Reshaping a minibinder against a bacterial Hpt domain protein

The target was an Hpt domain-containing protein from Alteromonadaceae; such domains relay phosphoryl groups in bacterial signalling. The site lay across several of its helices and nearby loops, where hydrophobic side chains sat among polar and charged ones.

Target sequence: MDEQKPLVDLDFGLSQLGGNAELLNKMLIKFKEQFKDTPAQVTQQLKDGDYDAAKMRIHTAKGITGNLGLRALFDCCKAFDAKLKQRQAAPEILEQFTKLMHDTCLAIDAHSQLVAPGAAADQANHLEEAKPQLIELLSRHEFIDDGLLRDLVGSIDMSDEEKDVLIDLIEQLQYEKAIMMLKH

The starting binder, a 68-residue helical miniprotein: NEEMSEEEKRDDLEDRAELIKWLLKILYGYDIDSEKVLKIVEEVMKKNPKNDIEFVKEVIKELKEVNQ

Predicted complex (target, then binder):
């Protein structure tokens, strides 16, 4: 039995993401951003008697931490989830959860400073802002790398046939026509 | 897993569904209904993807079939 589980088990997290270290770092940072205030949220939800909201939040954190290799936090989430299913506030576990979330976020920060962050930021932009980013590149008449083109077009909500036409237009340098297609 | 209780099987399914829902949102911008994601994740688990990335790819394939 391993009682001293790591805050961040990078080997396990990498294995879950097929060895993609840049993606792992992106996901760790996103977890921190979205969940760092969870202890305060759950504390307030329990004060309000809203056990259903607290249970839902902890259950979500449990699923994510277990797969990112945030082992200490996962174990705490598992114990907390079990208590919340029984509608128990479990103040000692909440205190532990608060400490572990803080320490885990610090460990994520320390790890992210050791990794080259530029690629992760570019990846996030491609996935969330693909259409505006592609329009911007086309408007500037910038060369678009083949891998970047496929990533951006693949992220846009349009049919496969429309994607093929769009790629064709861009490869033929018909940028104005491609922009018109994207804006419709 | 035949050794898992029904409660443990449900808990594992829900954990996986929460991860996949989160990955779909942060990687592809999809905001998908929890009931729909649970059903799709249950189906994709039968294919036994080797990691979370392959799991997400299978879920997206299923979503394209359902949404079309």
């Amino acid at each position: 039995m391993d009682e001293q589980k790591p805050l961040v088990d990078l080997d396990f997290g990498l294995s879950q993401l097929g060895g993609n270290a840049e993606l792992l770092n992106k996901m760790l940072i996103k977890f921190k951003e979205q969940f760092k205030d969870t202890p305060a949220q759950v504390t307030q939800q329990l004060k309000d008697g809203d056990y259903d909201a607290a249970k839902m939040r902890i259950h979500t954190a449990k699923g994510i931490t277990g797969n990112l290799g945030l082992r200490a936090l996962f174990d705490c989430c598992k114990a907390f989830d079990a208590k919340l299913k029984q509608r128990q506030a479990a103040p000692e576990i909440l205190e532990q959860f608060t400490k572990l979330m803080h320490d885990t976020c610090l460990a994520i920060d320390a790890h992210s400073q050791l990794v080259a962050p530029g690629a992760a930021a570019d990846q996030a932009n491609h996935l969330e802002e693909a259409k505006p980013q592609l329009i911007e590149l086309l408007s500037r008449h910038e060369f678009i790398d083949d891998g970047l083109l496929r990533d951006l077009v693949g992220s846009i909500d349009m049919s496969d046939e429309e994607k093929d036409v769009l790629i064709d237009l861009i490869e033929q340098l018909q940028y104005e026509k491609a922009i018109m297609m994207l804006k419709h | 897993n035949e050794e898992m209780s029904e409660e443990e099987k449900r808990d594992d399914l829900e954990d996986r569904a929460e991860l996949i829902k989160w990955l779909l949102k942060i990687l592809y911008g999809y905001d998908i209904d929890s009931e729909k994601v649970l059903k799709i994740v249950e189906e994709v688990m039968k294919k036994n993807p080797k990691n979370d990335i392959e799991f997400v790819k299978e879920v997206i394939k299923e979503l394209k079939e359902v949404n079309q």

All structures and binding outcomes here were computed, and none was measured. Each mutant was built on the best design so far, called the parent, and compared with it.

The first mutant was D15H+W22F+Y28L. Binder D15 formed a salt bridge with target K62, and W22 lay against target M27, K30, F31, I64 and L68 while hydrogen bonding to Q34. Binder Y28 had no steady partner. The mutant came out behind in the prediction. No reliable pose emerged, so blame could not be assigned, though losing a charge pair and a hydrogen bond together may have been costly.

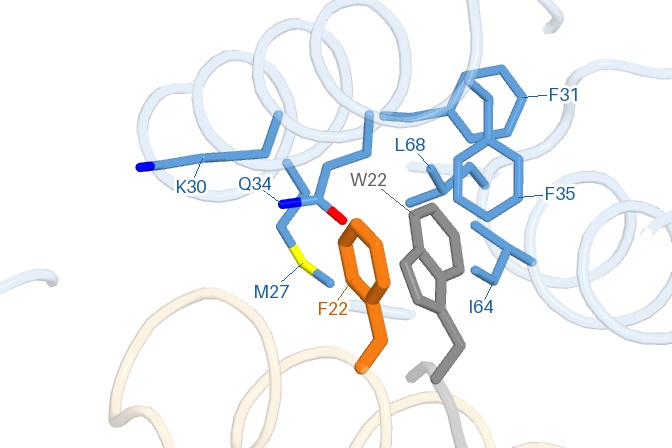
W22F near target M27, F31, Q34 and L68, with the old side chain gray, the new one orange and target residues blue. In every panel, a dashed line is a polar contact in that particular model; only those that persist from model to model count as bonds in the text.

D11Y+E14Y replaced two binder acids: D11 paired with target K62 and K85, and E14 rested on target H59. This was a poorer predicted binder, again without a trustworthy pose. Tyrosine cannot form salt bridges, which may have mattered beside those lysines.

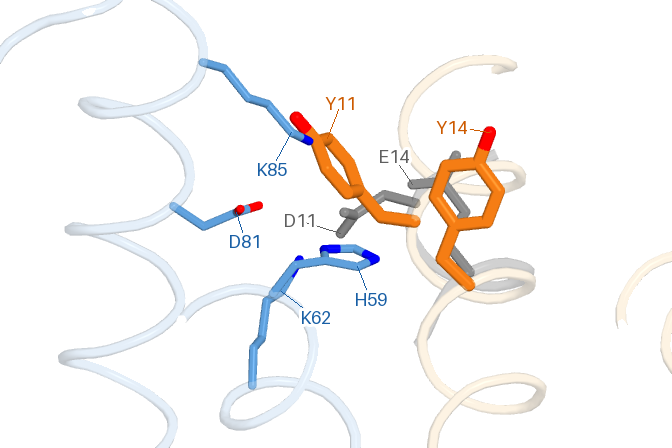
D11Y+E14Y laid onto the parent's pose, near target H59, K62, D81 and K85.

K47Q changed a residue on the binder's second helix with no lasting target contact. The prediction was essentially unchanged, and the parent stayed. Glutamine found no partner either, although binder R16 gained a hydrogen bond to target N67.

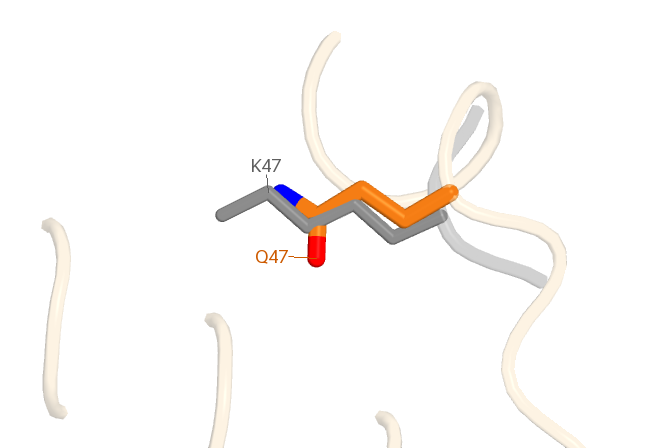
K47Q, with no target residue close enough to draw.

L19F enlarged a leucine on the binder's first helix that touched target N67. The predicted effect was large and positive, and this mutant became the parent. The phenylalanine reached target M27 and L68 as well as N67, probably filling hydrophobic space that leucine had left open. Binder D15 and R16 also gained hydrogen bonds to target N67, while D11 lost its bridge to target K85.

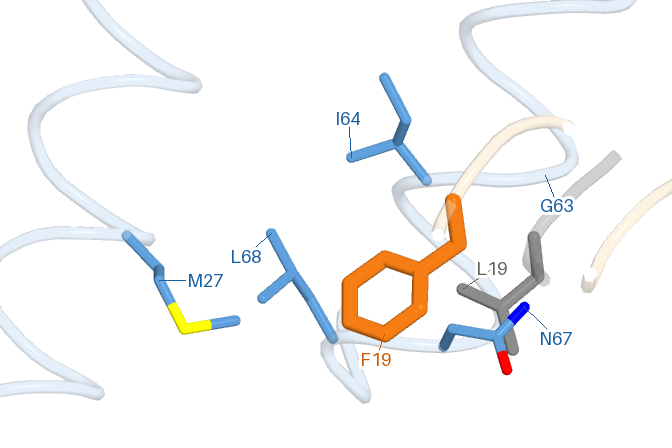
L19F among target M27, I64, N67 and L68.

In N51V+I53V, the binder's loop residue N51 had only grazed target S15, Q16 and G18, while I53, on the third helix, sat against target L17 and L23. The mutant fell behind in the prediction. The pose shifted, taking V51 to target F143 and V53 to target H141 and Y175, and binder D52 lost its backbone hydrogen bond to target Q16. The new contacts apparently did not repay leaving that anchor.

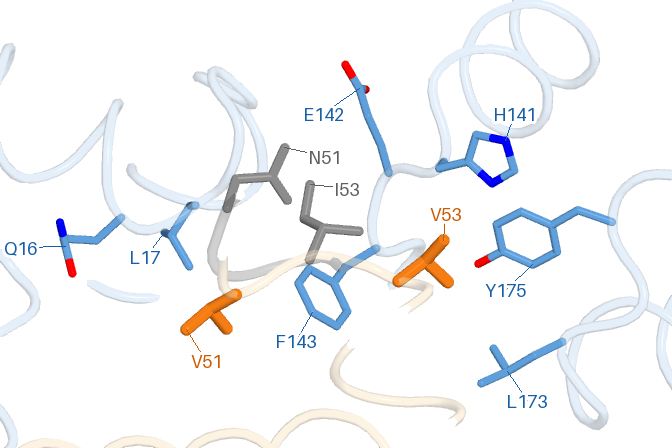
N51V+I53V with target Q16, L17, H141, F143 and Y175.

D11Y+F19Y+D52L altered the binder's salt bridge to target K62, its ring against target M27, N67 and L68, and its backbone partner for target Q16. It was a far poorer predicted binder. Y19 kept the ring's contacts, but Y11 moved to target K85 and L52 left Q16 for target F143. The lost polar links could explain the drop, as could a hydroxyl in hydrophobic surroundings.

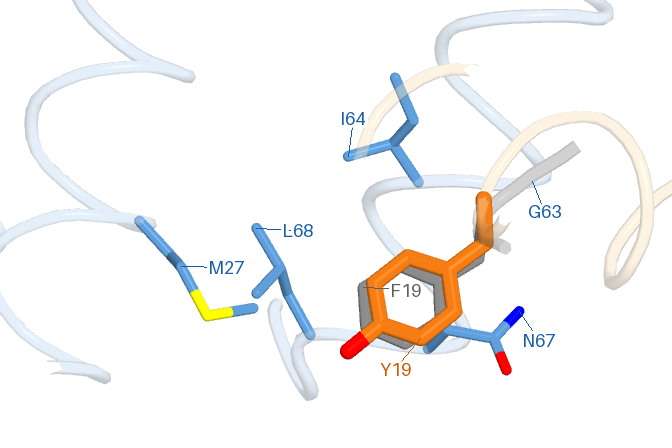
F19Y beside target M27, N67 and L68.

Next came E18H+D52N+K57V. Binder E18 touched target H59 and hydrogen bonded to T60, D52 held target Q16, and K57 leaned on target H141. The predicted effect was negative. N52 kept the backbone bond and added hydrogen bonds to target Q16 and N67, but H18 lacked the bond to T60, V57 had no steady contact, and binder F19 lost target M27. Extra hydrogen bonds at one position did not guarantee an overall gain.

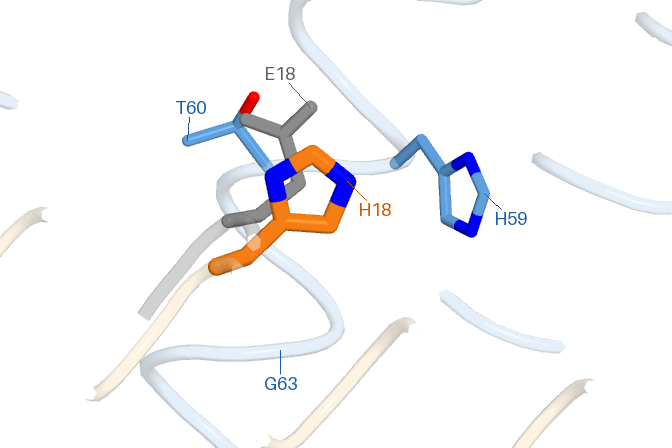
E18H near target H59, T60 and G63.

R16K+D52S changed the binder arginine that hydrogen bonded to target N67 and the aspartate that lay against target Q16. The pair came out ahead in the prediction and was carried forward. K16 and S52 each made a new hydrogen bond to Q16, and the backbone bond survived. A tighter polar network there plausibly outweighed binder F19 and L23 losing target M27, though neither mutation was tested alone.

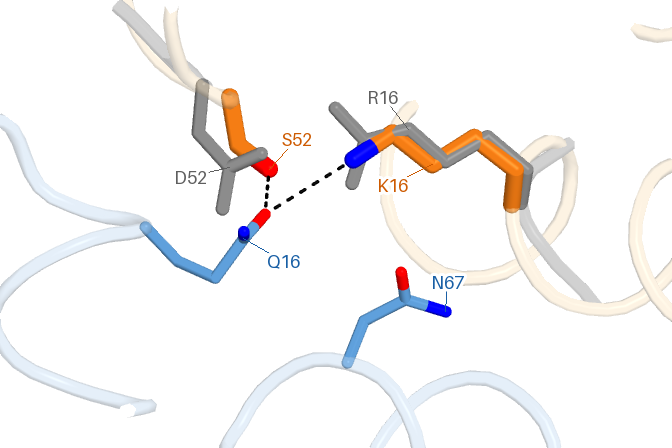
R16K+D52S with target Q16 and N67.

Y28I removed a binder tyrosine that touched target H141 and shared a backbone hydrogen bond with target L173. Predicted binding held level, so the parent was kept. Isoleucine settled against L173, suggesting that this position did not need a ring.

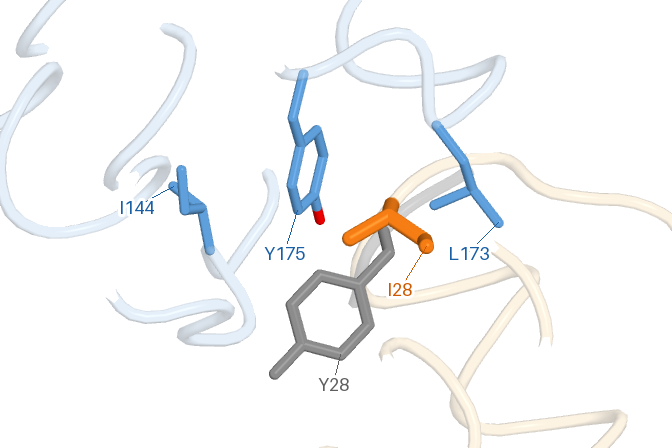
Y28I near target I144, L173 and Y175.

W22F was then made alone, shrinking the binder tryptophan that spanned target M27, K30, F31, I64 and L68 and hydrogen bonded to Q34. It came out behind in the prediction. The pose moved, and phenylalanine kept four of those neighbours but lost L68 and Q34. Lacking the indole NH, it could not donate a hydrogen bond, a likely cost in this parent.

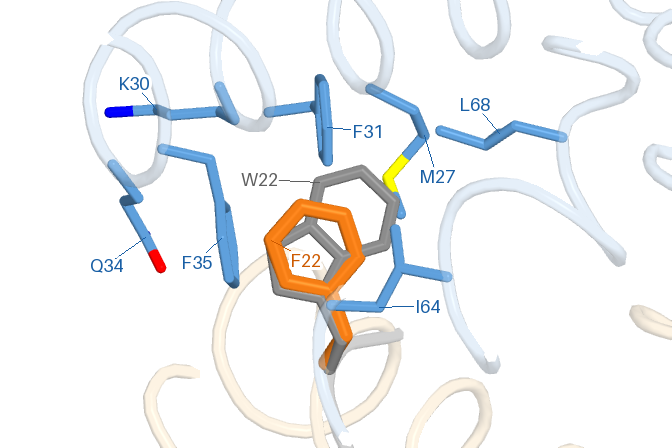
W22F among target M27, F31, Q34, I64 and L68.

I60K put a charge on the binder's third helix, where isoleucine had no regular target partner. The predicted effect was neutral, and it was not adopted. K60 hydrogen bonded to the backbone of target E171, and binder K64 formed a salt bridge with that glutamate. Such peripheral contacts may gain little in competition with water.

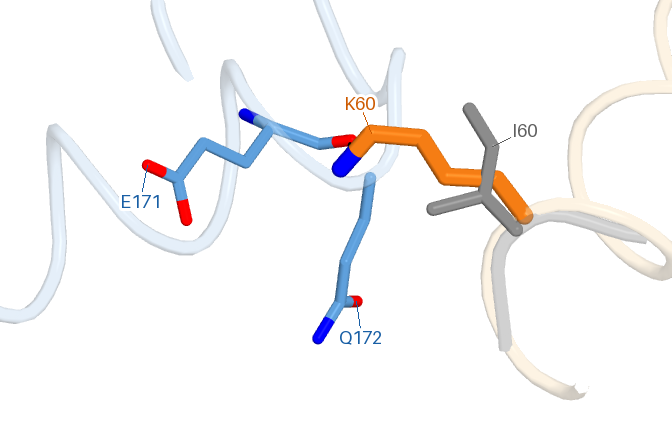
I60K beside target E171 and Q172.

W22F+L27F+I53V combined the tryptophan swap with changes to binder L27, which only brushed the target around L23 and M27, and binder I53, which lay on target L17 and L23. The prediction put it far behind. In a shifted pose, F22 lost target Q34 and L68, F27 pressed on target L23, M27 and D145, and V53 kept only L17. Shortening one hydrophobic side chain while enlarging another may have compounded the cost at position 22.

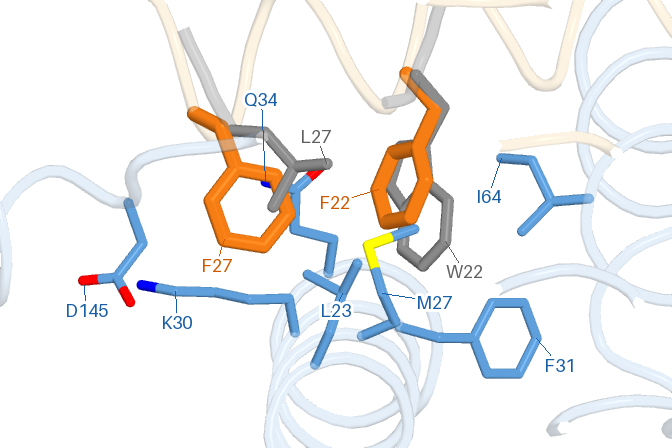
W22F+L27F with target L23, M27, F31, Q34 and D145.

W22F+I26N+S34Y again replaced the tryptophan that bonded to target Q34. Binder I26 had touched target M27, K30 and L173, while binder S34 had no steady contact. This was a better predicted binder and became the parent. The pose shifted, and N26 now hydrogen bonded to Q34 while still touching M27 and K30. Binder E14 and E18 gained hydrogen bonds to target H59, which Y34 only skimmed. Asparagine may have taken over the tryptophan's polar role, explaining why F22 worked here, but no mutant isolated that effect.

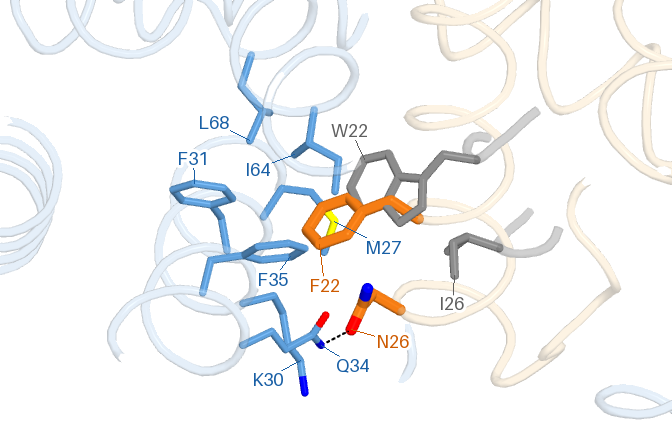
W22F+I26N among target M27, K30, F31, Q34 and I64.

D31E+K57A+I60K involved three binder residues with little or no target contact, K57 just grazing target F143. The prediction hardly moved, and the parent remained. None of the replacements engaged the target, which fitted their place outside the main interface.

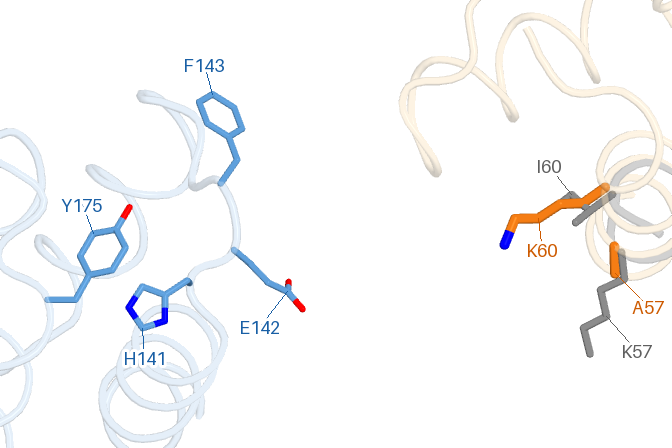
K57A+I60K near target H141, E142, F143 and Y175.

E18H, on its own, replaced a binder glutamate that hydrogen bonded to target H59 and T60 and touched G63. It came out level in the prediction and was not kept. Histidine retained the bond to H59 and still lay against T60, so neither the negative charge nor the T60 bond seemed essential here.

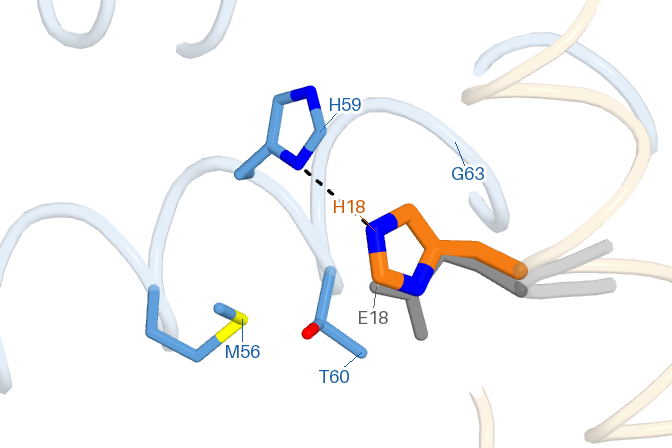
E18H beside target H59, T60 and G63.

L13A+V56L changed two binder residues without steady target contacts. The predicted effect was negative. L56 scarcely reached target Q16, but binder K16 lost its hydrogen bonds to target Q16 and N67, and binder F19 lost target I64. Altered packing within the binder may have displaced these side chains.

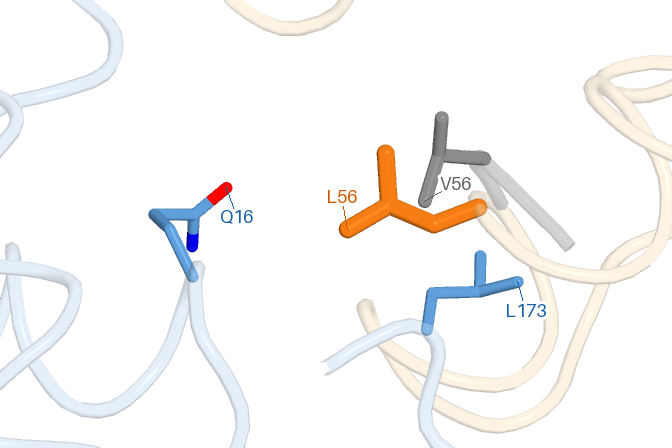
V56L near target Q16 and L173.

L23M swapped a binder leucine resting on target M27. It was neither a better nor a poorer predicted binder, and the parent stood. Methionine only brushed target L17, and binder N26 also lost M27; the contacts did not explain why this cost so little.

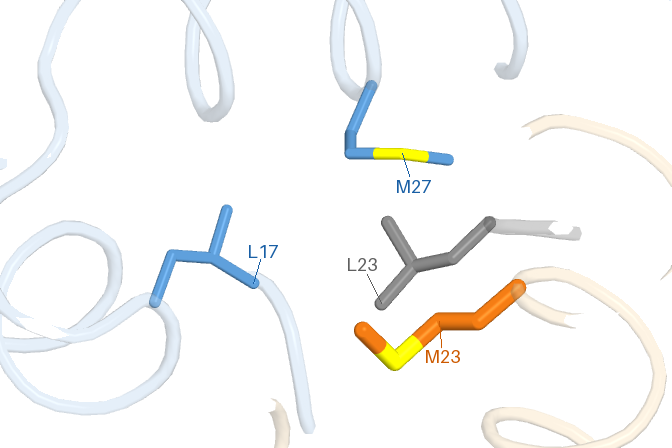
L23M near target L17 and M27.

The best design carried R16K+L19F+W22F+I26N+S34Y+D52S. It came out far ahead of the start in the prediction, with a confidently modelled interface.

Final sequence: NEEMSEEEKRDDLEDKAEFIKFLLKNLYGYDIDYEKVLKIVEEVMKKNPKNSIEFVKEVIKELKEVNQ

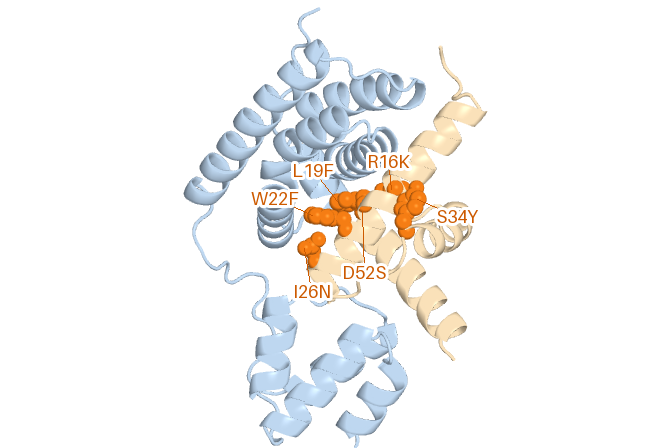
The final complex, with the target pale blue, the binder pale orange and the changed side chains as orange spheres.

For this target, the predictions favored aromatic rings at binder positions 19 and 22, covering target M27, F31, I64 and L68. Phenylalanine at 19 was the clearest single gain. Target Q34 appeared to want a hydrogen bond partner, either tryptophan at 22 or asparagine at 26 alongside F22. Around that core, the favored designs kept acids at binder 11 and 15 for target K62, polar residues at 14 and 18 for target H59 and T60, lysine at 16 and serine at 52 for target Q16 and N67, and isoleucine at 53 on target L17 and L23.

The predictions argued against leaving target Q34 unpaired and against combinations that removed the K62 salt bridges, shortened binder I53 or pulled the binder off target Q16. Extra contacts at the rim, around target F143 and E171, brought no predicted gain of their own.